# Talking through a nanobody against a bacterial activator domain

The target is the bacterial transcriptional activator domain-containing protein from *Rhizocola hellebori*.

Target sequence: MDAEELGHALASNFHDDLLPELADEDWLCNEAEWFRQLRLHALESLSERLTHAGWFGAAVDVAMRAVRVDPFRESAHQTLIQAYLAEGNQLAAQRQYQSYRDILHREMGLQPTDRLTQLLAAA

Starting binder, a nanobody numbered straight along its chain: QVQLQESGGGLVQPGGSLRLSCAASGSTSSINAMGWYRQVPGKERELVATILSSGTTGFADSARGRFTISRGNAKNTVYLQMNNLKPEDTAVYYCWSRGTDSGTERTWGQGTQVTVSS

Folding the sequences together gives this model.
């Protein structure tokens, strides 16, 4: 199985009904949060591996799934930005940062850390 | 589909306190954030407080230090504790939720009136 096939298989395996017993749990319970964090870490790790392997389309797709799971998670946006930058798509990387900054401020009253701006400046 | 039901609004004197609650029902397994916005007539809704599935909280500057947001013991319930209320806190308070499949779209409750006056 090549890296792209592996990426699609792993991304599809993190569908909402992978663990049916968690589907009945309160979204705020510790068990559901543990599974959500596991899913997020797996998606980010997969995207990083795909980026390193040069499979930029799959890397972006997987990172976008992580952003959809938790749009307030900075590391998910960082992973997506890194995939865009590796692809040479600086405009998409910049737009992704701006989208994250806007949603974080509007819905949390917070600002991104300097990590993302340093990442964009180094590219 | 998610349905949200707010409760706890009412009339209170300046300096008083209220606790709002929001119960979510329906397709709640995909919810990754819940929180509160408020709307004064003639103005756009503005952030009050948010809680993420991780437990991380966020607040507008006007609420920071006076309000807290927390998970309830009841399934899919979030509380907004509002202390030291001021007349400028008078608004309709809307519970909202965001799920993993919703993109930018949020689900809104019907709202509960909070009135702070002497």
């Amino acid at each position: 199985m090549d890296a792209e096939e592996l990426g699609h298989a792993l991304a599809s395996n993190f569908h909402d009904d992978l663990l049916p017993e968690l589907a009945d749990e309160d979204w705020l319970c510790n068990e559901a949060e543990w599974f959500r964090q596991l899913r997020l870490h797996a998606l980010e790790s997969l995207s990083e591996r795909l980026t390193h392997a040069g499979w930029f389309g799959a890397a972006v797709d997987v990172a976008m799934r992580a952003v959809r799971v938790d749009p307030f998670r900075e590391s998910a946006h960082q992973t997506l930005i890194q995939a865009y930058l590796a692809e040479g798509n600086q405009l998409a990387a910049q737009r992704q940062y701006q989208s994250y900054r806007d949603i974080l401020h509007r819905e949390m009253g917070l600002q991104p850390t300097d990590r993302l701006t340093q990442l964009l400046a180094a590219a | 589909q998610v349905q949200l039901q707010e409760s706890g609004g009412g009339l209170v004197q300046p300096g008083g306190s209220l606790r709002l609650s929001c119960a979510a029902s329906g397709s709640t397994s995909s919810i990754n954030a819940m929180g509160w916005y408020r709307q004064v007539p003639g103005k756009e809704r503005e952030l009050v407080a948010t809680i993420l599935s991780s437990g991380t909280t966020g607040f507008a500057d006007s609420a920071r230090g006076r309000f807290t947001i927390s998970r309830g013991n009841a399934k899919n319930t979030v509380y907004l504790q509002m202390n030291n209320l001021k007349p400028e806190d008078t608004a309709v308070y809307y519970c909202w939720s965001r799920g993993t499949d919703s993109g930018t779209e949020r689900t809104w409750g019907q709202g509960t009136q909070v009135t702070v006056s002497s």

Every structure and every binding outcome here is computed; none has been measured in the lab.

## T50G with R106K

Our first mutant carries two substitutions: T to G at position 50 and R to K at position 106. In the starting binder, T50's side chain hydrogen-bonds to the backbone of the target's E107 and packs against the target's M108. The binder's R106 forms a salt bridge with the target's E107, although the target has its own R106 close by, so two positive charges sit near each other.

If both substitutions were made, binding would probably be improved. The pair is carried forward as the incumbent. G50 now only grazes E107 and M108, while K106 keeps the salt bridge to E107 and the nearby like charge. Lysine preserves the positive charge, which probably explains why that link survives. The gain itself can't be assigned to either substitution, and the contacts don't explain it.

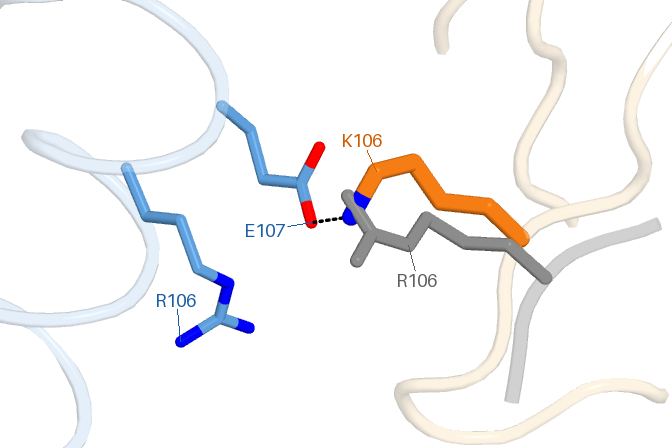
R106K in close-up, with the old side chain gray, the new one orange and the target's R106 and E107 blue. Each close-up shows one of several predicted models, with close polar atoms joined by dashes; the text goes by what most predictions agree on, which may be fewer bonds.

## R98W

Next, a single substitution: R to W at position 98. The binder's R98 packs against F72 and I103 of the target.

This mutant's affinity is estimated to be higher than that of the incumbent, so W98 is carried forward. The new side chain still covers F72 and I103 and now reaches the target's P71 and E107 too. Elsewhere, the binder's Y37 gains a hydrogen bond to E107, and S53 gains one to R36. A likely reason is that a broad aromatic side chain suits a largely nonpolar patch better than a charged one.

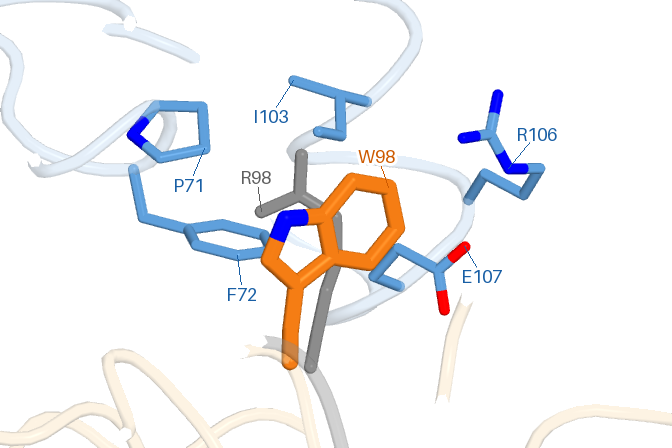
R98W in close-up, with the target's P71, F72, I103, R106 and E107.

## K106Y

Back to position 106, this time K to Y. In the incumbent, K106 packs against the target's E107 and holds a salt bridge to it, still with the target's R106 nearby.

Tagged K106Y, the binder is now predicted to bind the target far less readily. The incumbent keeps its lysine. The model finds no dependable way to dock this mutant, so there are no new contacts to interpret. Tyrosine is uncharged and can't replace the salt bridge to E107, which is the probable weakness.

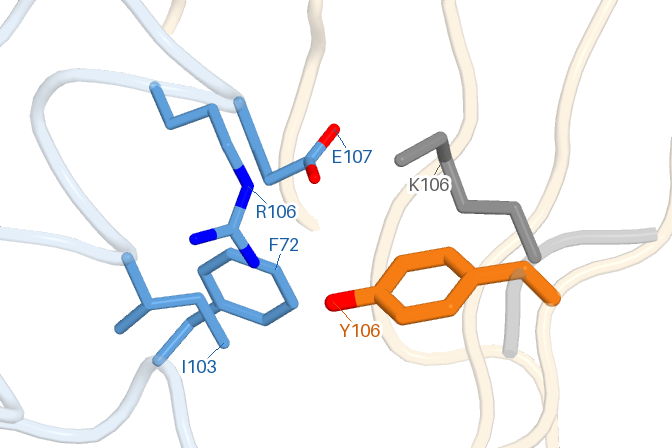
K106Y laid onto the earlier design's pose, with the target's F72, I103, R106 and E107.

## S29F

Now S to F at position 29, in the first binding loop. S29 sits lightly against the target's L22, A23, E25, W27 and A32.

The mutant shows essentially unchanged predicted binding, and the incumbent stays as it is. F29 packs against A23. That's a firmer contact than serine had, but alanine is small and offers little surface, which may be why the extra aromatic bulk earns nothing visible.

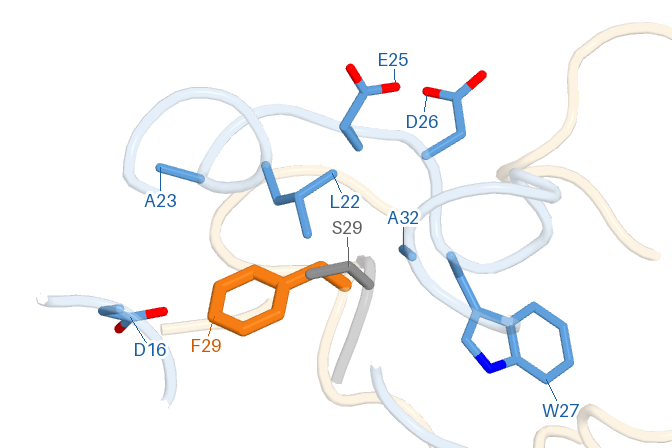
S29F in close-up, with the target's D16, L22, A23, E25, D26, W27 and A32.

## T100A

Here T becomes A at position 100, in the third binding loop. T100's side chain hydrogen-bonds to the backbone of the target's V69.

The predicted binding verdict for T to A at position 100 is steady: about level with the incumbent, which is retained. Alanine can't make that hydrogen bond and merely grazes V69. The binder's S53 also loses its hydrogen bond to the target's R36. So two polar contacts disappear at little predicted cost, which suggests that neither contributes much here.

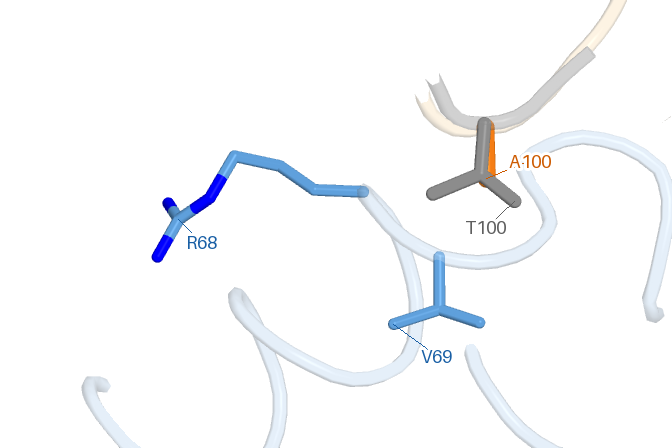
T100A in close-up, with the target's R68 and V69.

## S29G with G58D

This mutant pairs S to G at position 29 with G to D at position 58. S29 has the same light contacts as before, with L22, A23, E25, W27 and A32. G58, in the second binding loop, lies lightly against the target's M108 and L110.

Against the target, the double mutant is predicted to perform far worse than the incumbent, so neither substitution is kept. No trustworthy docked arrangement comes out of the modelling, and the new contacts are unknown. The two changes aren't separated. Still, position 29 has just accepted a very different side chain, so suspicion leans toward G58D, which would put a negative charge beside two nonpolar residues.

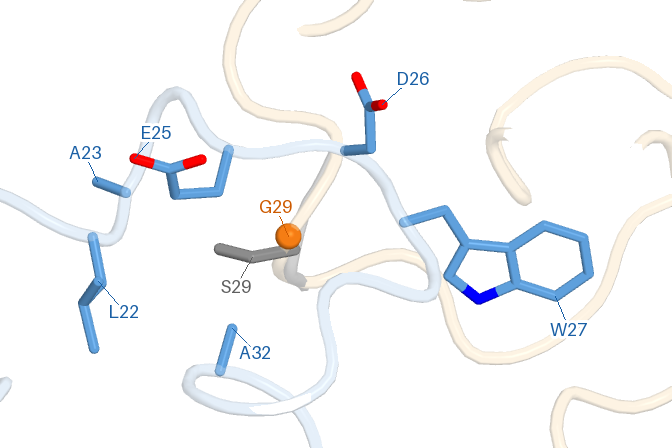
S29G laid onto the earlier design's pose, with the target's L22, A23, E25, D26, W27 and A32.

## N32I with S54D

Two substitutions again: N to I at position 32 and S to D at position 54. N32's side chain hydrogen-bonds to the target's R36 and to the backbone of V69, and it packs against D70 and F72. S54 has no steady contact with the target.

If this pair were made, binding would probably be improved, and both substitutions join the incumbent. I32 gives up the hydrogen bonds but packs against R36, D70 and F72. D54 still touches nothing steadily. Meanwhile the binder's D101 gains a salt bridge to the target's R39 and a backbone-to-backbone hydrogen bond with R68, and S29's backbone now hydrogen-bonds to R36. Isoleucine's nonpolar side chain plausibly suits F72, but the pair shares the credit.

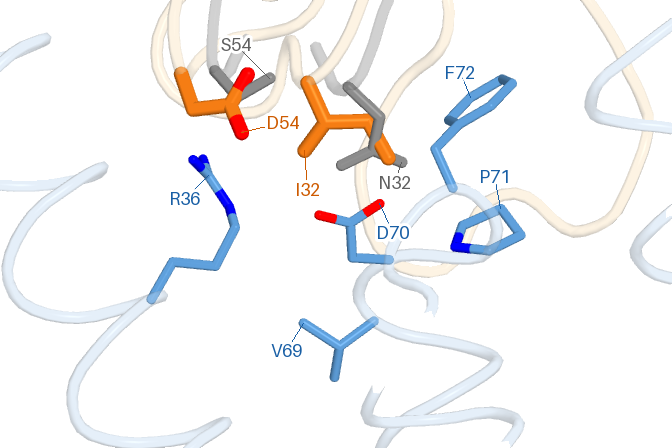
N32I and S54D in close-up, with the target's R36, V69, D70, P71 and F72.

## I31P with T56E

The next mutant changes I to P at position 31 and T to E at position 56. I31 grazes the target's R36; T56 grazes M108 and L110.

Its affinity is estimated to be far lower than the incumbent's, and both substitutions are dropped. P31 has no steady contact, while E56 packs against L110. The losses spread further: S29's backbone bond to R36, T100's bond to the backbone of V69 and D101's salt bridge to R39 all go. Proline restricts the backbone, so a disturbed loop is one possible reason, though T56E can't be cleared.

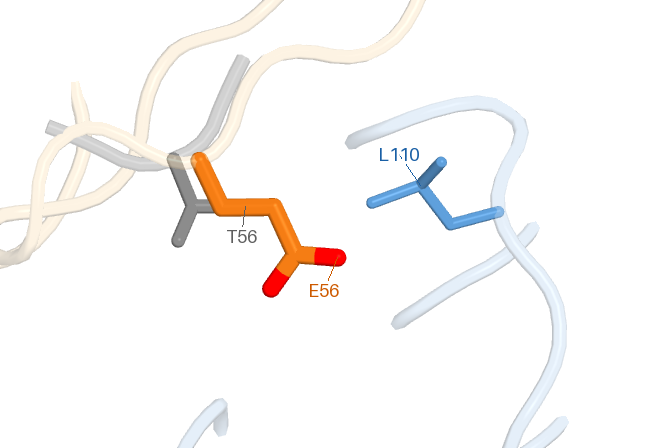
T56E in close-up, with the target's L110.

## T57E with D101E

Here T becomes E at position 57 and D becomes E at position 101. T57 lies lightly against the target's M108 and L110. D101 has the salt bridge to R39, the backbone-to-backbone hydrogen bond with R68, and packing against V69.

Tagged with both changes, the binder is predicted to bind about as before, and the incumbent stands. E57 touches the same two residues just as lightly, and E101 reproduces all of D101's contacts. Glutamate carries the same negative charge as aspartate, which probably explains why the link to R39 holds.

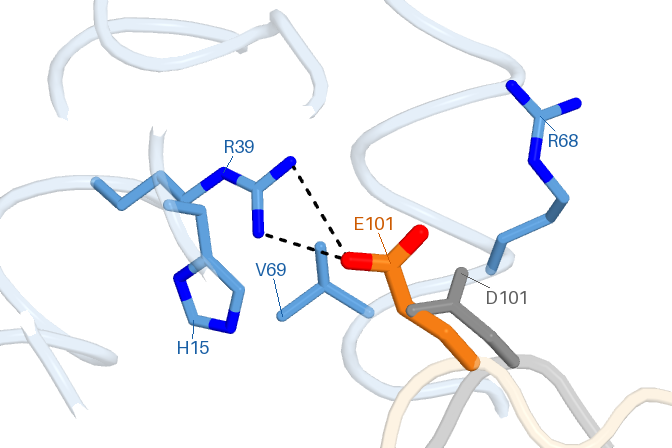
D101E in close-up, with the target's H15, R39, R68 and V69.

## I31D with T57L

Position 31 returns, now I to D, together with T to L at position 57. As before, I31 grazes R36, and T57 grazes M108 and L110.

The mutant shows reduced predicted binding, and the incumbent is unchanged. D31 has no steady contact, despite a charge opposite to that of nearby R36. L57 still only grazes M108 and L110. S29's backbone bond to R36, I32's packing on R36 and T100's bond to the backbone of V69 are all lost. Position 57 has already taken a glutamate quietly, so the polar D31 is the likelier culprit, but the pair leaves that open.

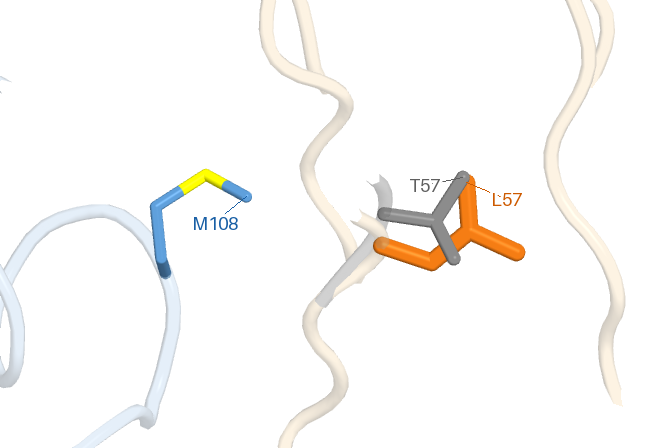
T57L in close-up, with the target's M108.

## D101W

Now position 101 alone, D to W. The aspartate offers its salt bridge to R39, its backbone bond with R68 and its packing on V69.

The predicted binding verdict for D to W at position 101 is worsened, and aspartate stays. W101 still packs against V69, but the links to R39 and R68 are gone. Tryptophan has no negative charge to pair with R39, and that is the probable reason.

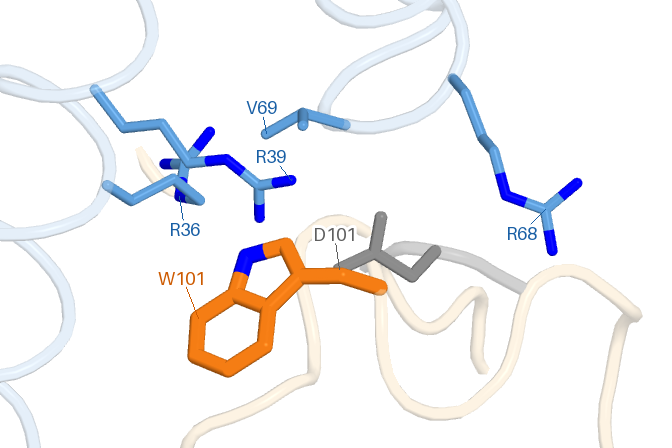
D101W in close-up, with the target's R36, R39, R68 and V69.

## G50K with D101E

This pair is G to K at position 50 and D to E at position 101. G50 grazes the target's E107 and M108; D101 has the contacts we've just seen.

Against the target, the mutant is predicted to perform far worse than the incumbent, which is kept. The modelled complex is too uncertain to show what either new residue touches. D101E has already appeared in a mutant that held level, so G50K is the stronger suspect. Lysine's charge might seem welcome near E107, so its bulk, where glycine has no side chain, is the likelier problem.

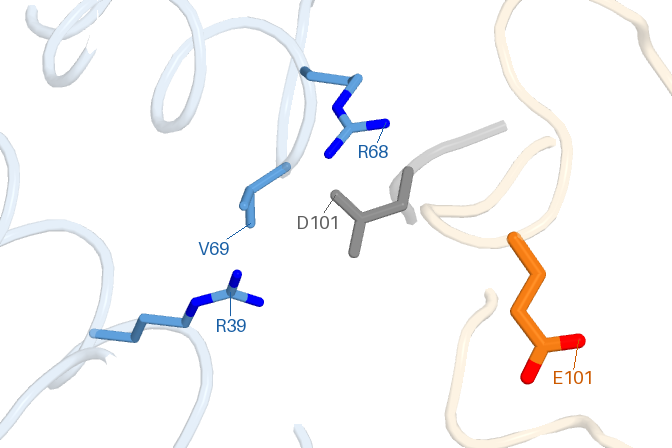
D101E laid onto the earlier design's pose, with the target's R39, R68 and V69.

## G50D with L52H

Two neighbors in the second binding loop change here: G to D at position 50 and L to H at position 52. G50 lies lightly against E107 and M108, while L52 packs against the target's F72 and M108.

If both were made, binding would probably be badly compromised, so the incumbent keeps G50 and L52. Again the modelling settles on no reliable interface. Histidine is more polar than leucine and probably a poorer partner for F72 and M108, though G50D may share the blame.

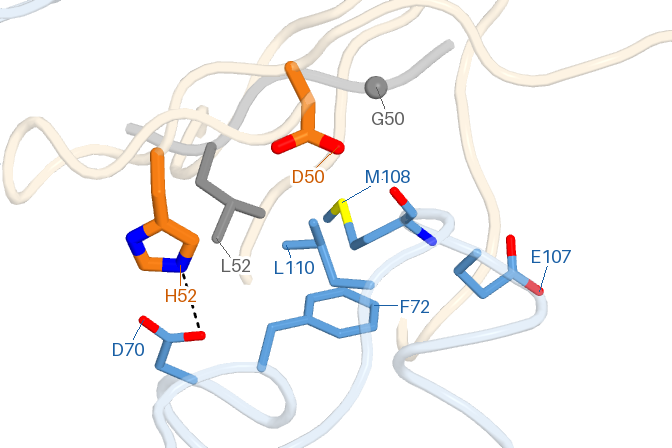
L52H and G50D in close-up, with the target's D70, F72, E107, M108 and L110.

## T100S

Position 100 comes back with T to S. T100's side chain holds its hydrogen bond to the backbone of V69.

This mutant's affinity is estimated to be close to that of the incumbent, which remains in place. S100 makes the same bond. Serine keeps threonine's hydroxyl group, so the match isn't surprising.

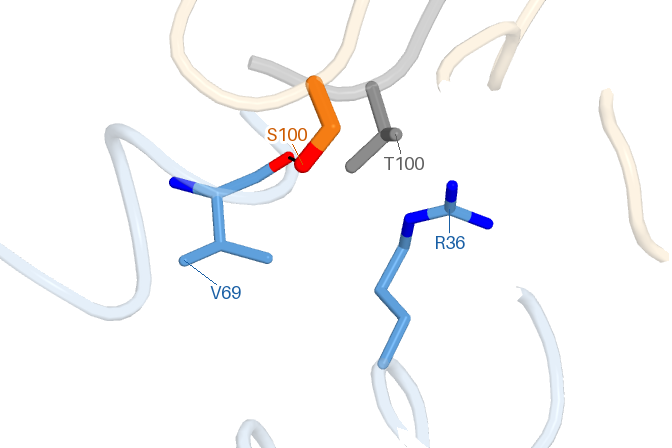
T100S in close-up, with the target's R36 and V69.

## G50T with L52T

This mutant has G to T at position 50, restoring the starting residue there, and L to T at position 52. G50 still only grazes E107 and M108; L52 packs on F72 and M108.

Tagged with both, the binder is predicted to bind the target far less readily, and neither is adopted. No dependable contacts can be read from the model. The starting binder had T50 alongside L52 and still gave a readable interface, so losing leucine's larger nonpolar side chain is a reasonable suspect, not a proven one.

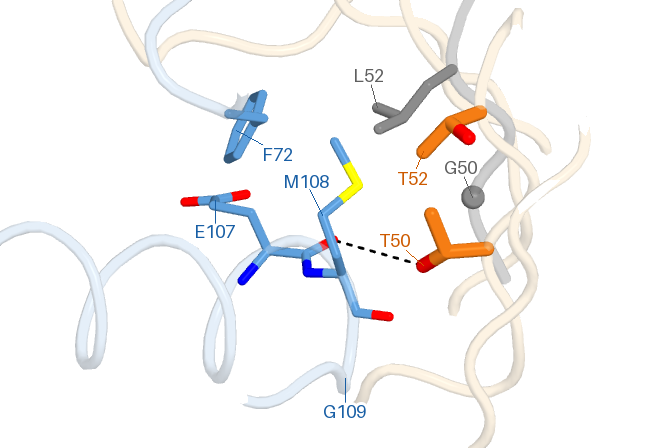
G50T and L52T in close-up, with the target's F72, E107, M108 and G109.

## The best design

The overall best is the incumbent carrying T50G, R106K, R98W, N32I and S54D. It is predicted to bind far better than the starting binder.

Final binder sequence: QVQLQESGGGLVQPGGSLRLSCAASGSTSSIIAMGWYRQVPGKERELVAGILSDGTTGFADSARGRFTISRGNAKNTVYLQMNNLKPEDTAVYYCWSWGTDSGTEKTWGQGTQVTVSS

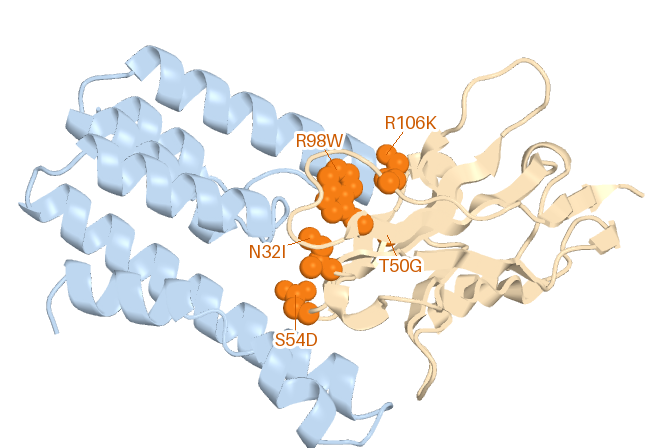
The whole final complex, target pale blue and binder pale orange, with side chains that differ from the start as orange spheres.

## What this target wants from a binder

The predictions favor a nonpolar center with charges placed around it. Around the target's F72, they favor tryptophan at 98, the clearest single gain, and leucine at 52, though both replacements there came with changes at 50. Isoleucine at 32 fits the same picture, but it arrived with S54D.

The charges need the right sign. Position 106 wants a positive side chain facing the target's E107: arginine and lysine both make the salt bridge, and tyrosine fares far worse. Position 101 wants a negative one facing R39: glutamate keeps aspartate's contacts, while tryptophan loses the salt bridge and is predicted to bind less well.

Glycine at 50 looks safest, since lysine, aspartate and threonine all appear in failed pairs, never alone. Isoleucine at 31 also seems worth keeping, with the same doubt, and G58D is best avoided until it's tested by itself. Position 100 is forgiving: threonine, serine and alanine come out about level, so its hydrogen bond isn't a priority.